# Nanobody substitutions against Brevundimonas lysozyme

Target, lysozyme from Brevundimonas: MRDSPVSESVRPDLEQLPVSDTNRPRLKVSRAGIVLIKSFESFRPRAVQRDDGRWVIGYGHTASAREGLTVGEQDAELLLQYDLLPVVKALNEEVGVGLNQHQFDALASFAVSVSVERFLASDVLQRLNAGHAGEAADALVGWPESPSPDNALRRRAAERALFVADPASPVLA

Starting nanobody, numbered sequentially along the chain: QLQLVESGGGLVQAGGSMRLSCAASRNIFLFGMGWHRQAPGKQRELVAKIFLGNTDYADSVKGRFTISRDNTKNTVYLQMNSLKVEDTAVYYCAAEFGRTFKDYWGQGTQVTVSS

Co-folded model of the target and the binder:
Amino acid sequence: MRDSPVSESVRPDLEQLPVSDTNRPRLKVSRAGIVLIKSFESFRPRAVQRDDGRWVIGYGHTASAREGLTVGEQDAELLLQYDLLPVVKALNEEVGVGLNQHQFDALASFAVSVSVERFLASDVLQRLNAGHAGEAADALVGWPESPSPDNALRRRAAERALFVADPASPVLA
Amino acid sequence: QLQLVESGGGLVQAGGSMRLSCAASRNIFLFGMGWHRQAPGKQRELVAKIFLGNTDYADSVKGRFTISRDNTKNTVYLQMNSLKVEDTAVYYCAAEFGRTFKDYWGQGTQVTVSS
């Protein structure tokens, strides 16, 4: 359900107060992060039914997918961006340490792949929040995977590689 | 909550054209949008629907009516060409969202086709 914005919002008088520790930069998934996710989610212009009976369309979108639905790539990318909103929210709110853009993108790919719920319960998040980024990176590739070793292991390895990459280096494939 | 407001109805001669608009109060990208109509003494019937570029039309309007949407303006359109007296009805904009199957309706706009 939609809520209406309040046009007359009045902020507290903040000019007299110092900025608190809550001023960590809020990030969004970068173009490189989107490219990474798209490389592993496969574009489906027509809805297909998975083995578990669920329909999928676009870049891994299930919520509105149904038999007979089609989608162009532009709309499929918008659906992906909508699917990423809870992931972006969770990363910005639940990761208690600063992230560079590569780390943010890698974690977004991971969380959209495994679900936000499982990310929030993961060793990856636990080790990140303990300040142990290297151990969090190892936990990515140690994730207990689906039965198929094909794309999942390759995806986890790519996510780790991005996570540990030099923040000053571009990593587009 | 989604609010829908129709406009563009009125009187038109048979064979003429008319374009209806439906302004939505918020972004409609994730909604299935459609037009229904109710002629005097008849049940409301689906005219056209659109979701993610997928369109469907009632047989009685195929080739004459075109549904479209502009997500940047949160607006859905119904272009009506080659109008017939039997197209006379109140036209309603409707929306549905996701798996909740909630229906949202506008208040309608009258279209009257004179012979």

All structures and outcomes here were computed from models of the binding interface, not measured.

## CDR1 and the CDR3 periphery

The first design carried Asn27Gln in CDR1 and was predicted to bind worse than the starting nanobody, which served as the initial reference. Asn27 had hydrogen-bonded to target Tyr82, whereas the variant could not be placed reliably. Glutamine has the same amide on a longer side chain, so the extra reach may have spoiled the bond's geometry.

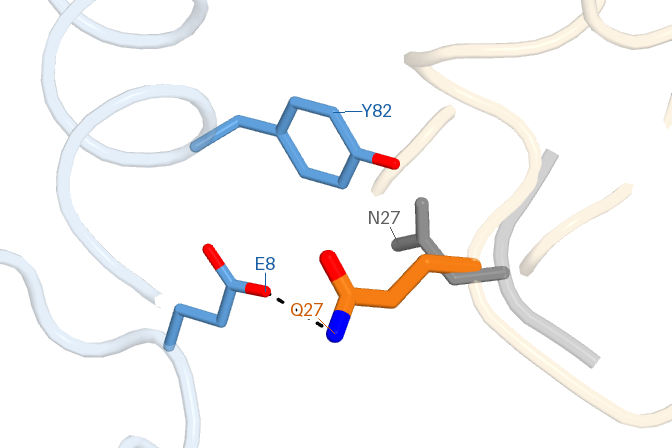
Asn27Gln beside target Glu8 and Tyr82, with the old side chain in gray, the new one in orange and target residues in blue. Here and below, any dashes link polar atoms that lie close in one sampled model; a bond that most other predictions lack is treated as absent in the text.

With Tyr104His, at the end of CDR3, predicted affinity was lower. Tyr104 had no consistent contact with the target, and the histidine variant gave no dependable binding mode, so the contacts did not explain the loss.

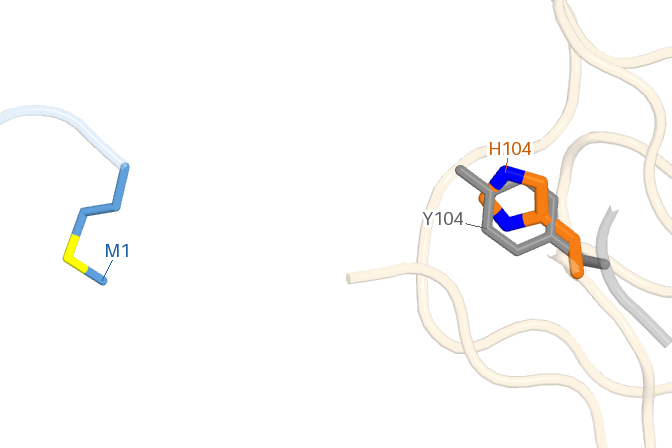
Tyr104His, shown with target Met1.

Arg99Asp in CDR3 was predicted to be tolerated, but brought no gain and was not kept. Arginine had only grazed target Ala63, and aspartate made no lasting contact, suggesting that charge mattered little here.

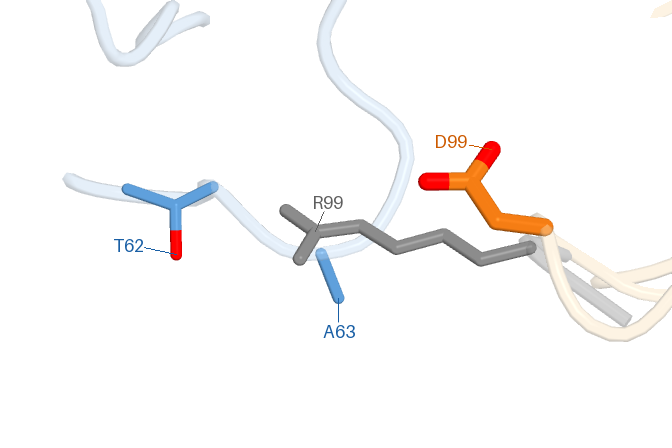
Arg99Asp near target Thr62 and Ala63.

At the same position, Arg99Ser was predicted to diminish binding, and the reference stayed unchanged. The model could not settle on a complex. Losing the faint contact with target Ala63 was an unlikely cause, since aspartate had lost it without penalty.

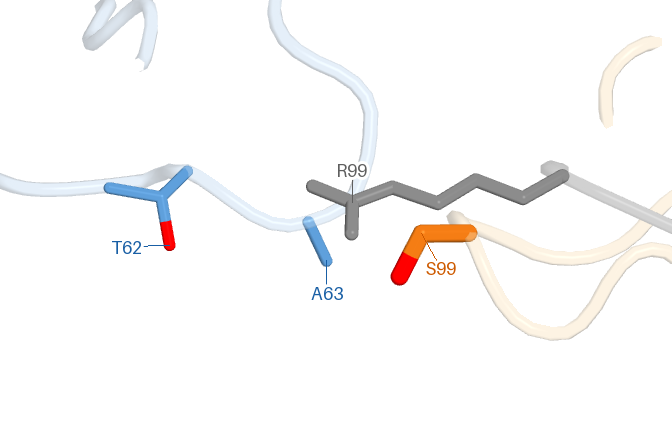
Arg99Ser near target Thr62 and Ala63.

## CDR1 and CDR2 against the target's loop and helix

Arg26Lys in CDR1 was paired with Asn54Tyr in CDR2, and the modelled interaction got much weaker. Arg26 had no regular partner, but Asn54 had rested against target Leu69 and hydrogen-bonded to Thr70, including its backbone. No reliable complex emerged for the variant. A bulky ring probably could not reproduce those close polar contacts, although neither substitution was tested alone.

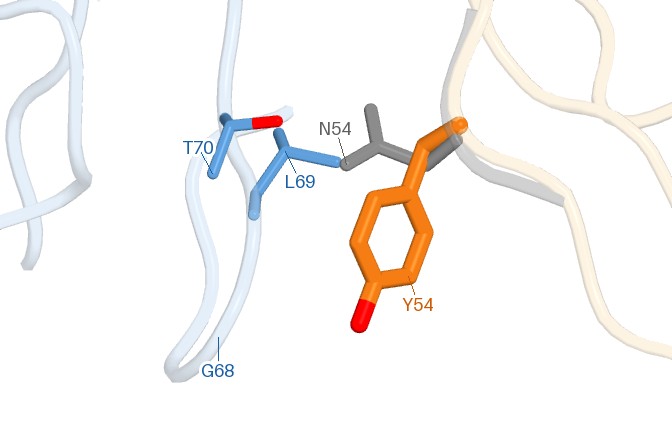
Asn54Tyr with target Gly68, Leu69 and Thr70, the variant superimposed on the earlier design's pose.

Gly32Tyr in CDR1 was predicted to boost binding, and this design became the reference. Glycine had offered no stable contact, whereas tyrosine lay against target Ser64 and Arg66 and hydrogen-bonded to the Ser64 backbone. Elsewhere, the backbone of binder Leu30 gained a hydrogen bond to target Ser64, and binder Glu96 formed a salt bridge with target Arg66. The ring plausibly filled unused space beside this target loop, with its hydroxyl providing a polar anchor.

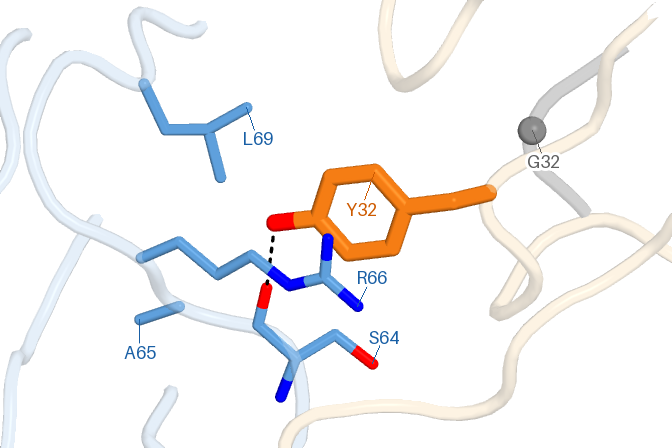
Gly32Tyr alongside target Ser64, Ala65, Arg66 and Leu69.

Combining Phe29Thr and Leu30Ile in CDR1 was predicted to be severely damaging relative to the Tyr32 reference. Phe29 had covered a helical patch formed by target Asp75, Leu78, Leu79 and Tyr82, while Leu30 had leaned on Tyr82 and bonded to Ser64 through its backbone. The variant's placement was uncertain. Threonine is probably too small and polar for this largely hydrophobic patch, but isoleucine's different branching could also have contributed.

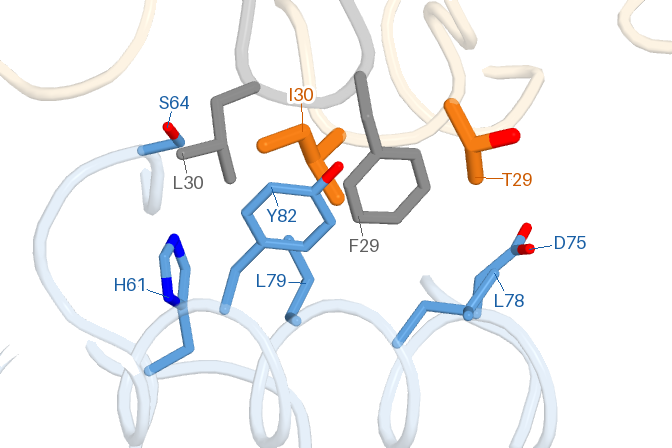
Phe29Thr and Leu30Ile with target Ser64, Asp75, Leu78, Leu79 and Tyr82.

## CDR3 and CDR2 around target Ala63 to Leu69

Arg99Ser, now made alongside Tyr32, left predicted affinity about the same and was not adopted. In this reference, binder Arg99 lay against target Arg54, while the serine only brushed target Ala63. The same substitution had been unfavorable in the starting nanobody, so its effect appeared to depend on the surrounding interface.

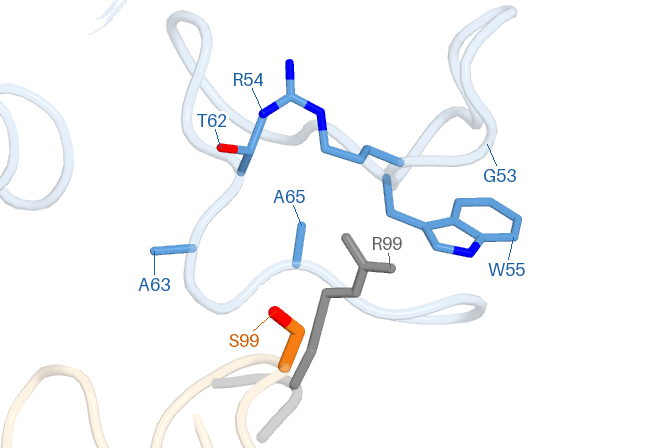
Arg99Ser with target Arg54, Trp55, Thr62 and Ala63.

The design with Phe51Ala in CDR2 was predicted to bind far worse. Phe51 had sat against target Ser64 and Leu69, and the alanine variant had no trustworthy orientation on the target. A methyl group covers far less surface than a phenyl ring, so the substitution likely removed important packing against the loop.

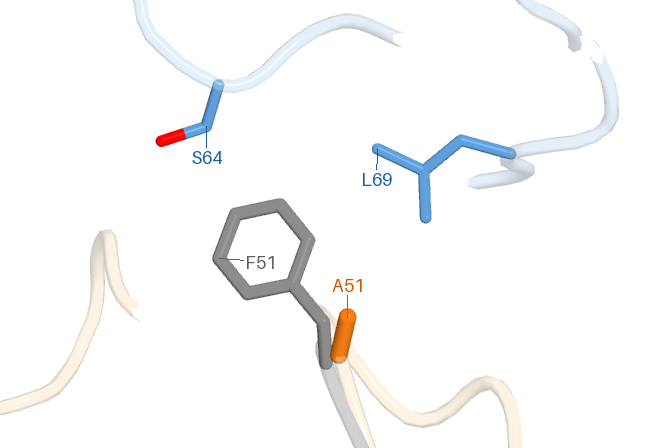
Phe51Ala opposite target Ser64 and Leu69.

Together, Arg99Ser and Phe101Lys in CDR3 were predicted to be advantageous, and both entered the reference. Position 99 again traded packing against target Arg54 for a light touch on Ala63. Phe101 had scarcely reached target Arg66, and Lys101 put a positive charge near that arginine, which would normally be unfavorable. Because Arg99Ser alone had been neutral on the same reference, the gain pointed to Phe101Lys, at least in the presence of Ser99. The contacts did not account for it.

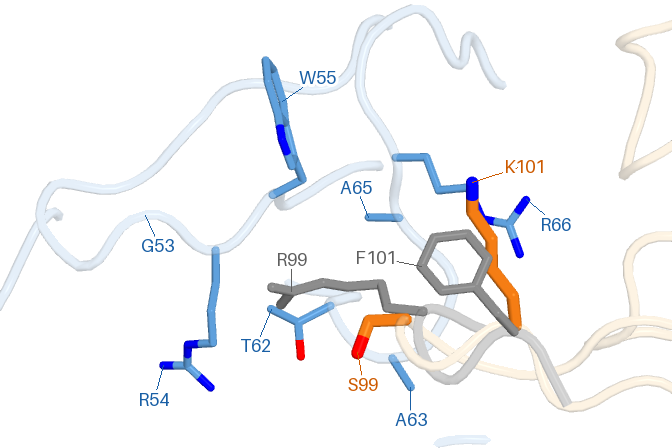
Arg99Ser and Phe101Lys with target Arg54, Ala63 and Arg66.

## Contacts with target Tyr82 and Thr70

Phe29Ser in CDR1 plus Asn54Ser in CDR2 gave much lower predicted affinity than the updated reference. Phe29 had contacted target Leu78, Leu79 and Tyr82, and Asn54 had engaged target Leu69 and Thr70. With both shortened, no convincing complex was found. Support was probably lost at both the helix and the loop, though this design could not separate the two effects.

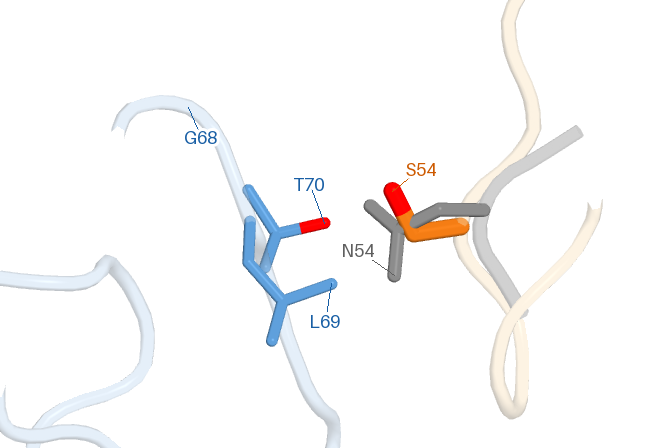
Asn54Ser beside target Gly68, Leu69 and Thr70.

Asn27Met in CDR1 with Gly98Tyr in CDR3 was predicted to diminish binding sharply. Met27 lost the hydrogen bond to target Tyr82. Gly98 had bonded through its backbone to target Arg66, whereas Tyr98 pressed against target Ala63, Ser64 and Tyr82, and the nanobody shifted. Binder Leu52 gained contact with target Leu69, and binder Gly53 gained hydrogen bonds to target Thr70. However, Phe29 left target Tyr82, and Tyr32 lost both its bond to target Ser64 and its packing against Arg66. The new ring may have displaced more valuable CDR1 contacts, but its effect was not isolated.

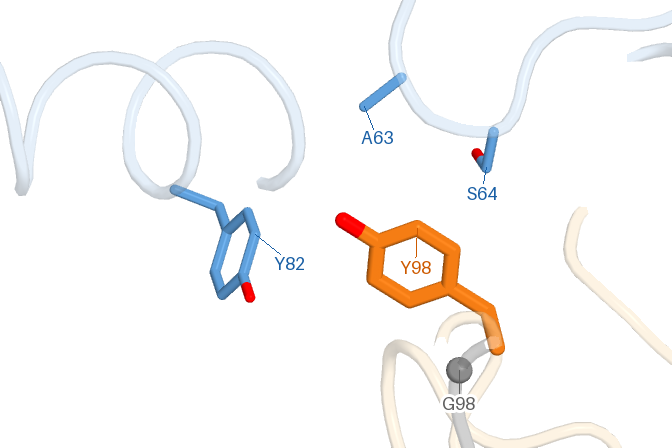
Gly98Tyr with target Ala63, Ser64 and Tyr82, the old binder superimposed on the new pose.

When Leu30Thr in CDR1 accompanied Asn54Gln in CDR2, the modelled interaction became far weaker. Thr30 preserved the backbone bond to target Ser64 and the contact with Tyr82. Gln54, however, only skimmed target Thr70, Val71 and Asp75, without asparagine's hydrogen bonds or its packing against Leu69. An overlong amide side chain was therefore the likelier cause, although a cost from Thr30 could not be excluded.

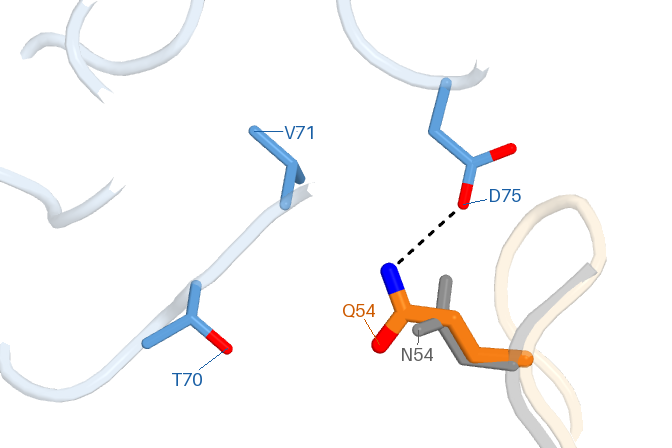
Asn54Gln with target Thr70, Val71 and Asp75, the old binder overlaid on the new pose.

## The target loop from Arg66 to Thr70

Phe97Glu and Lys101Pro in CDR3 gave higher predicted affinity, and both were carried into the reference. Phe97 had made marginal contact with target Ser64, and Glu97 was similarly marginal against Arg66. Pro101 had no persistent target contact, but the positive charge near Arg66 was gone, and binder Ser99 now settled against target Ala63. A more negative CDR3 may have suited that arginine, and proline may have stiffened the loop. Neither substitution could be credited alone.

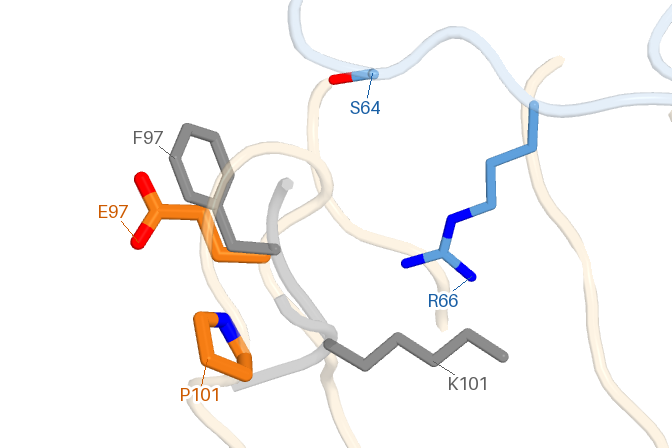
Phe97Glu and Lys101Pro with target Ser64 and Arg66.

On its own, Asn54Ser in CDR2 was predicted to be damaging and was not retained. Serine kept the hydrogen bonds to target Thr70 but lost the packing against Leu69. This suggested that asparagine's value lay in its fit as well as its hydrogen bonding.

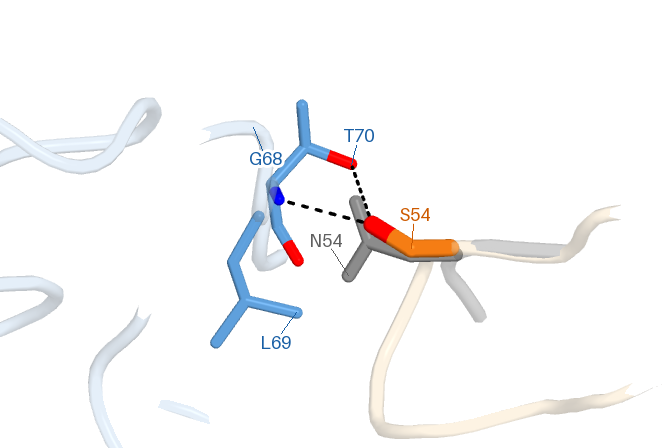
Asn54Ser with target Gly68, Leu69 and Thr70, the old binder overlaid on the new pose.

## The whole interface

The best design differed from the start by Gly32Tyr, Phe97Glu, Arg99Ser and Phe101Pro. It was predicted to bind far better than the starting nanobody, with moderate confidence in the modelled interface.

Its sequence: QLQLVESGGGLVQAGGSMRLSCAASRNIFLFYMGWHRQAPGKQRELVAKIFLGNTDYADSVKGRFTISRDNTKNTVYLQMNSLKVEDTAVYYCAAEEGSTPKDYWGQGTQVTVSS

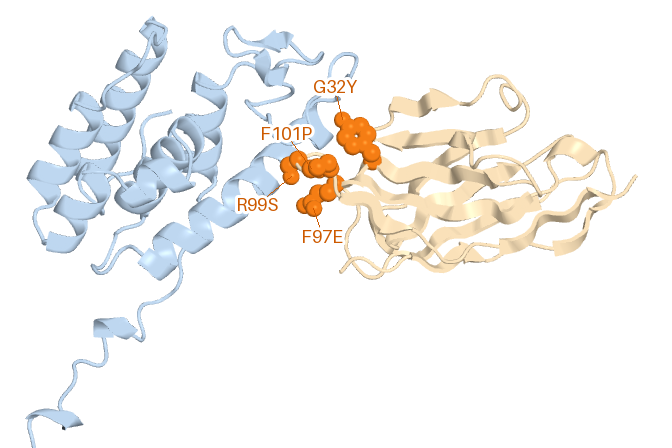
The final complex, with the target in pale blue, the binder in pale orange and side chains that differ from the start as orange spheres.

The predictions favored a binder that held both the target's Asp75 to Tyr82 helical patch and its Ala63 to Val71 loop. On the helix, this meant hydrophobic side chains at binder Phe29, Leu30 and Leu52, with the short amide of Asn27 bonding to target Tyr82. Of these, Phe29 and Leu30 were changed only in double substitutions, and Leu52 was never varied. On the loop, the models favored aromatic rings at binder Tyr32 and Phe51, and Asn54 for its combination of packing and hydrogen bonds. Near target Arg66, they preferred an acidic CDR3, with Glu96 supplying the salt bridge.

The predictions argued against shrinking the aromatic residues at binder positions 29 and 51, lengthening Asn27 or resizing Asn54, and more tentatively against adding bulk at Gly98. The lightly engaged CDR3 positions 97, 99 and 101 offered the most room for variation.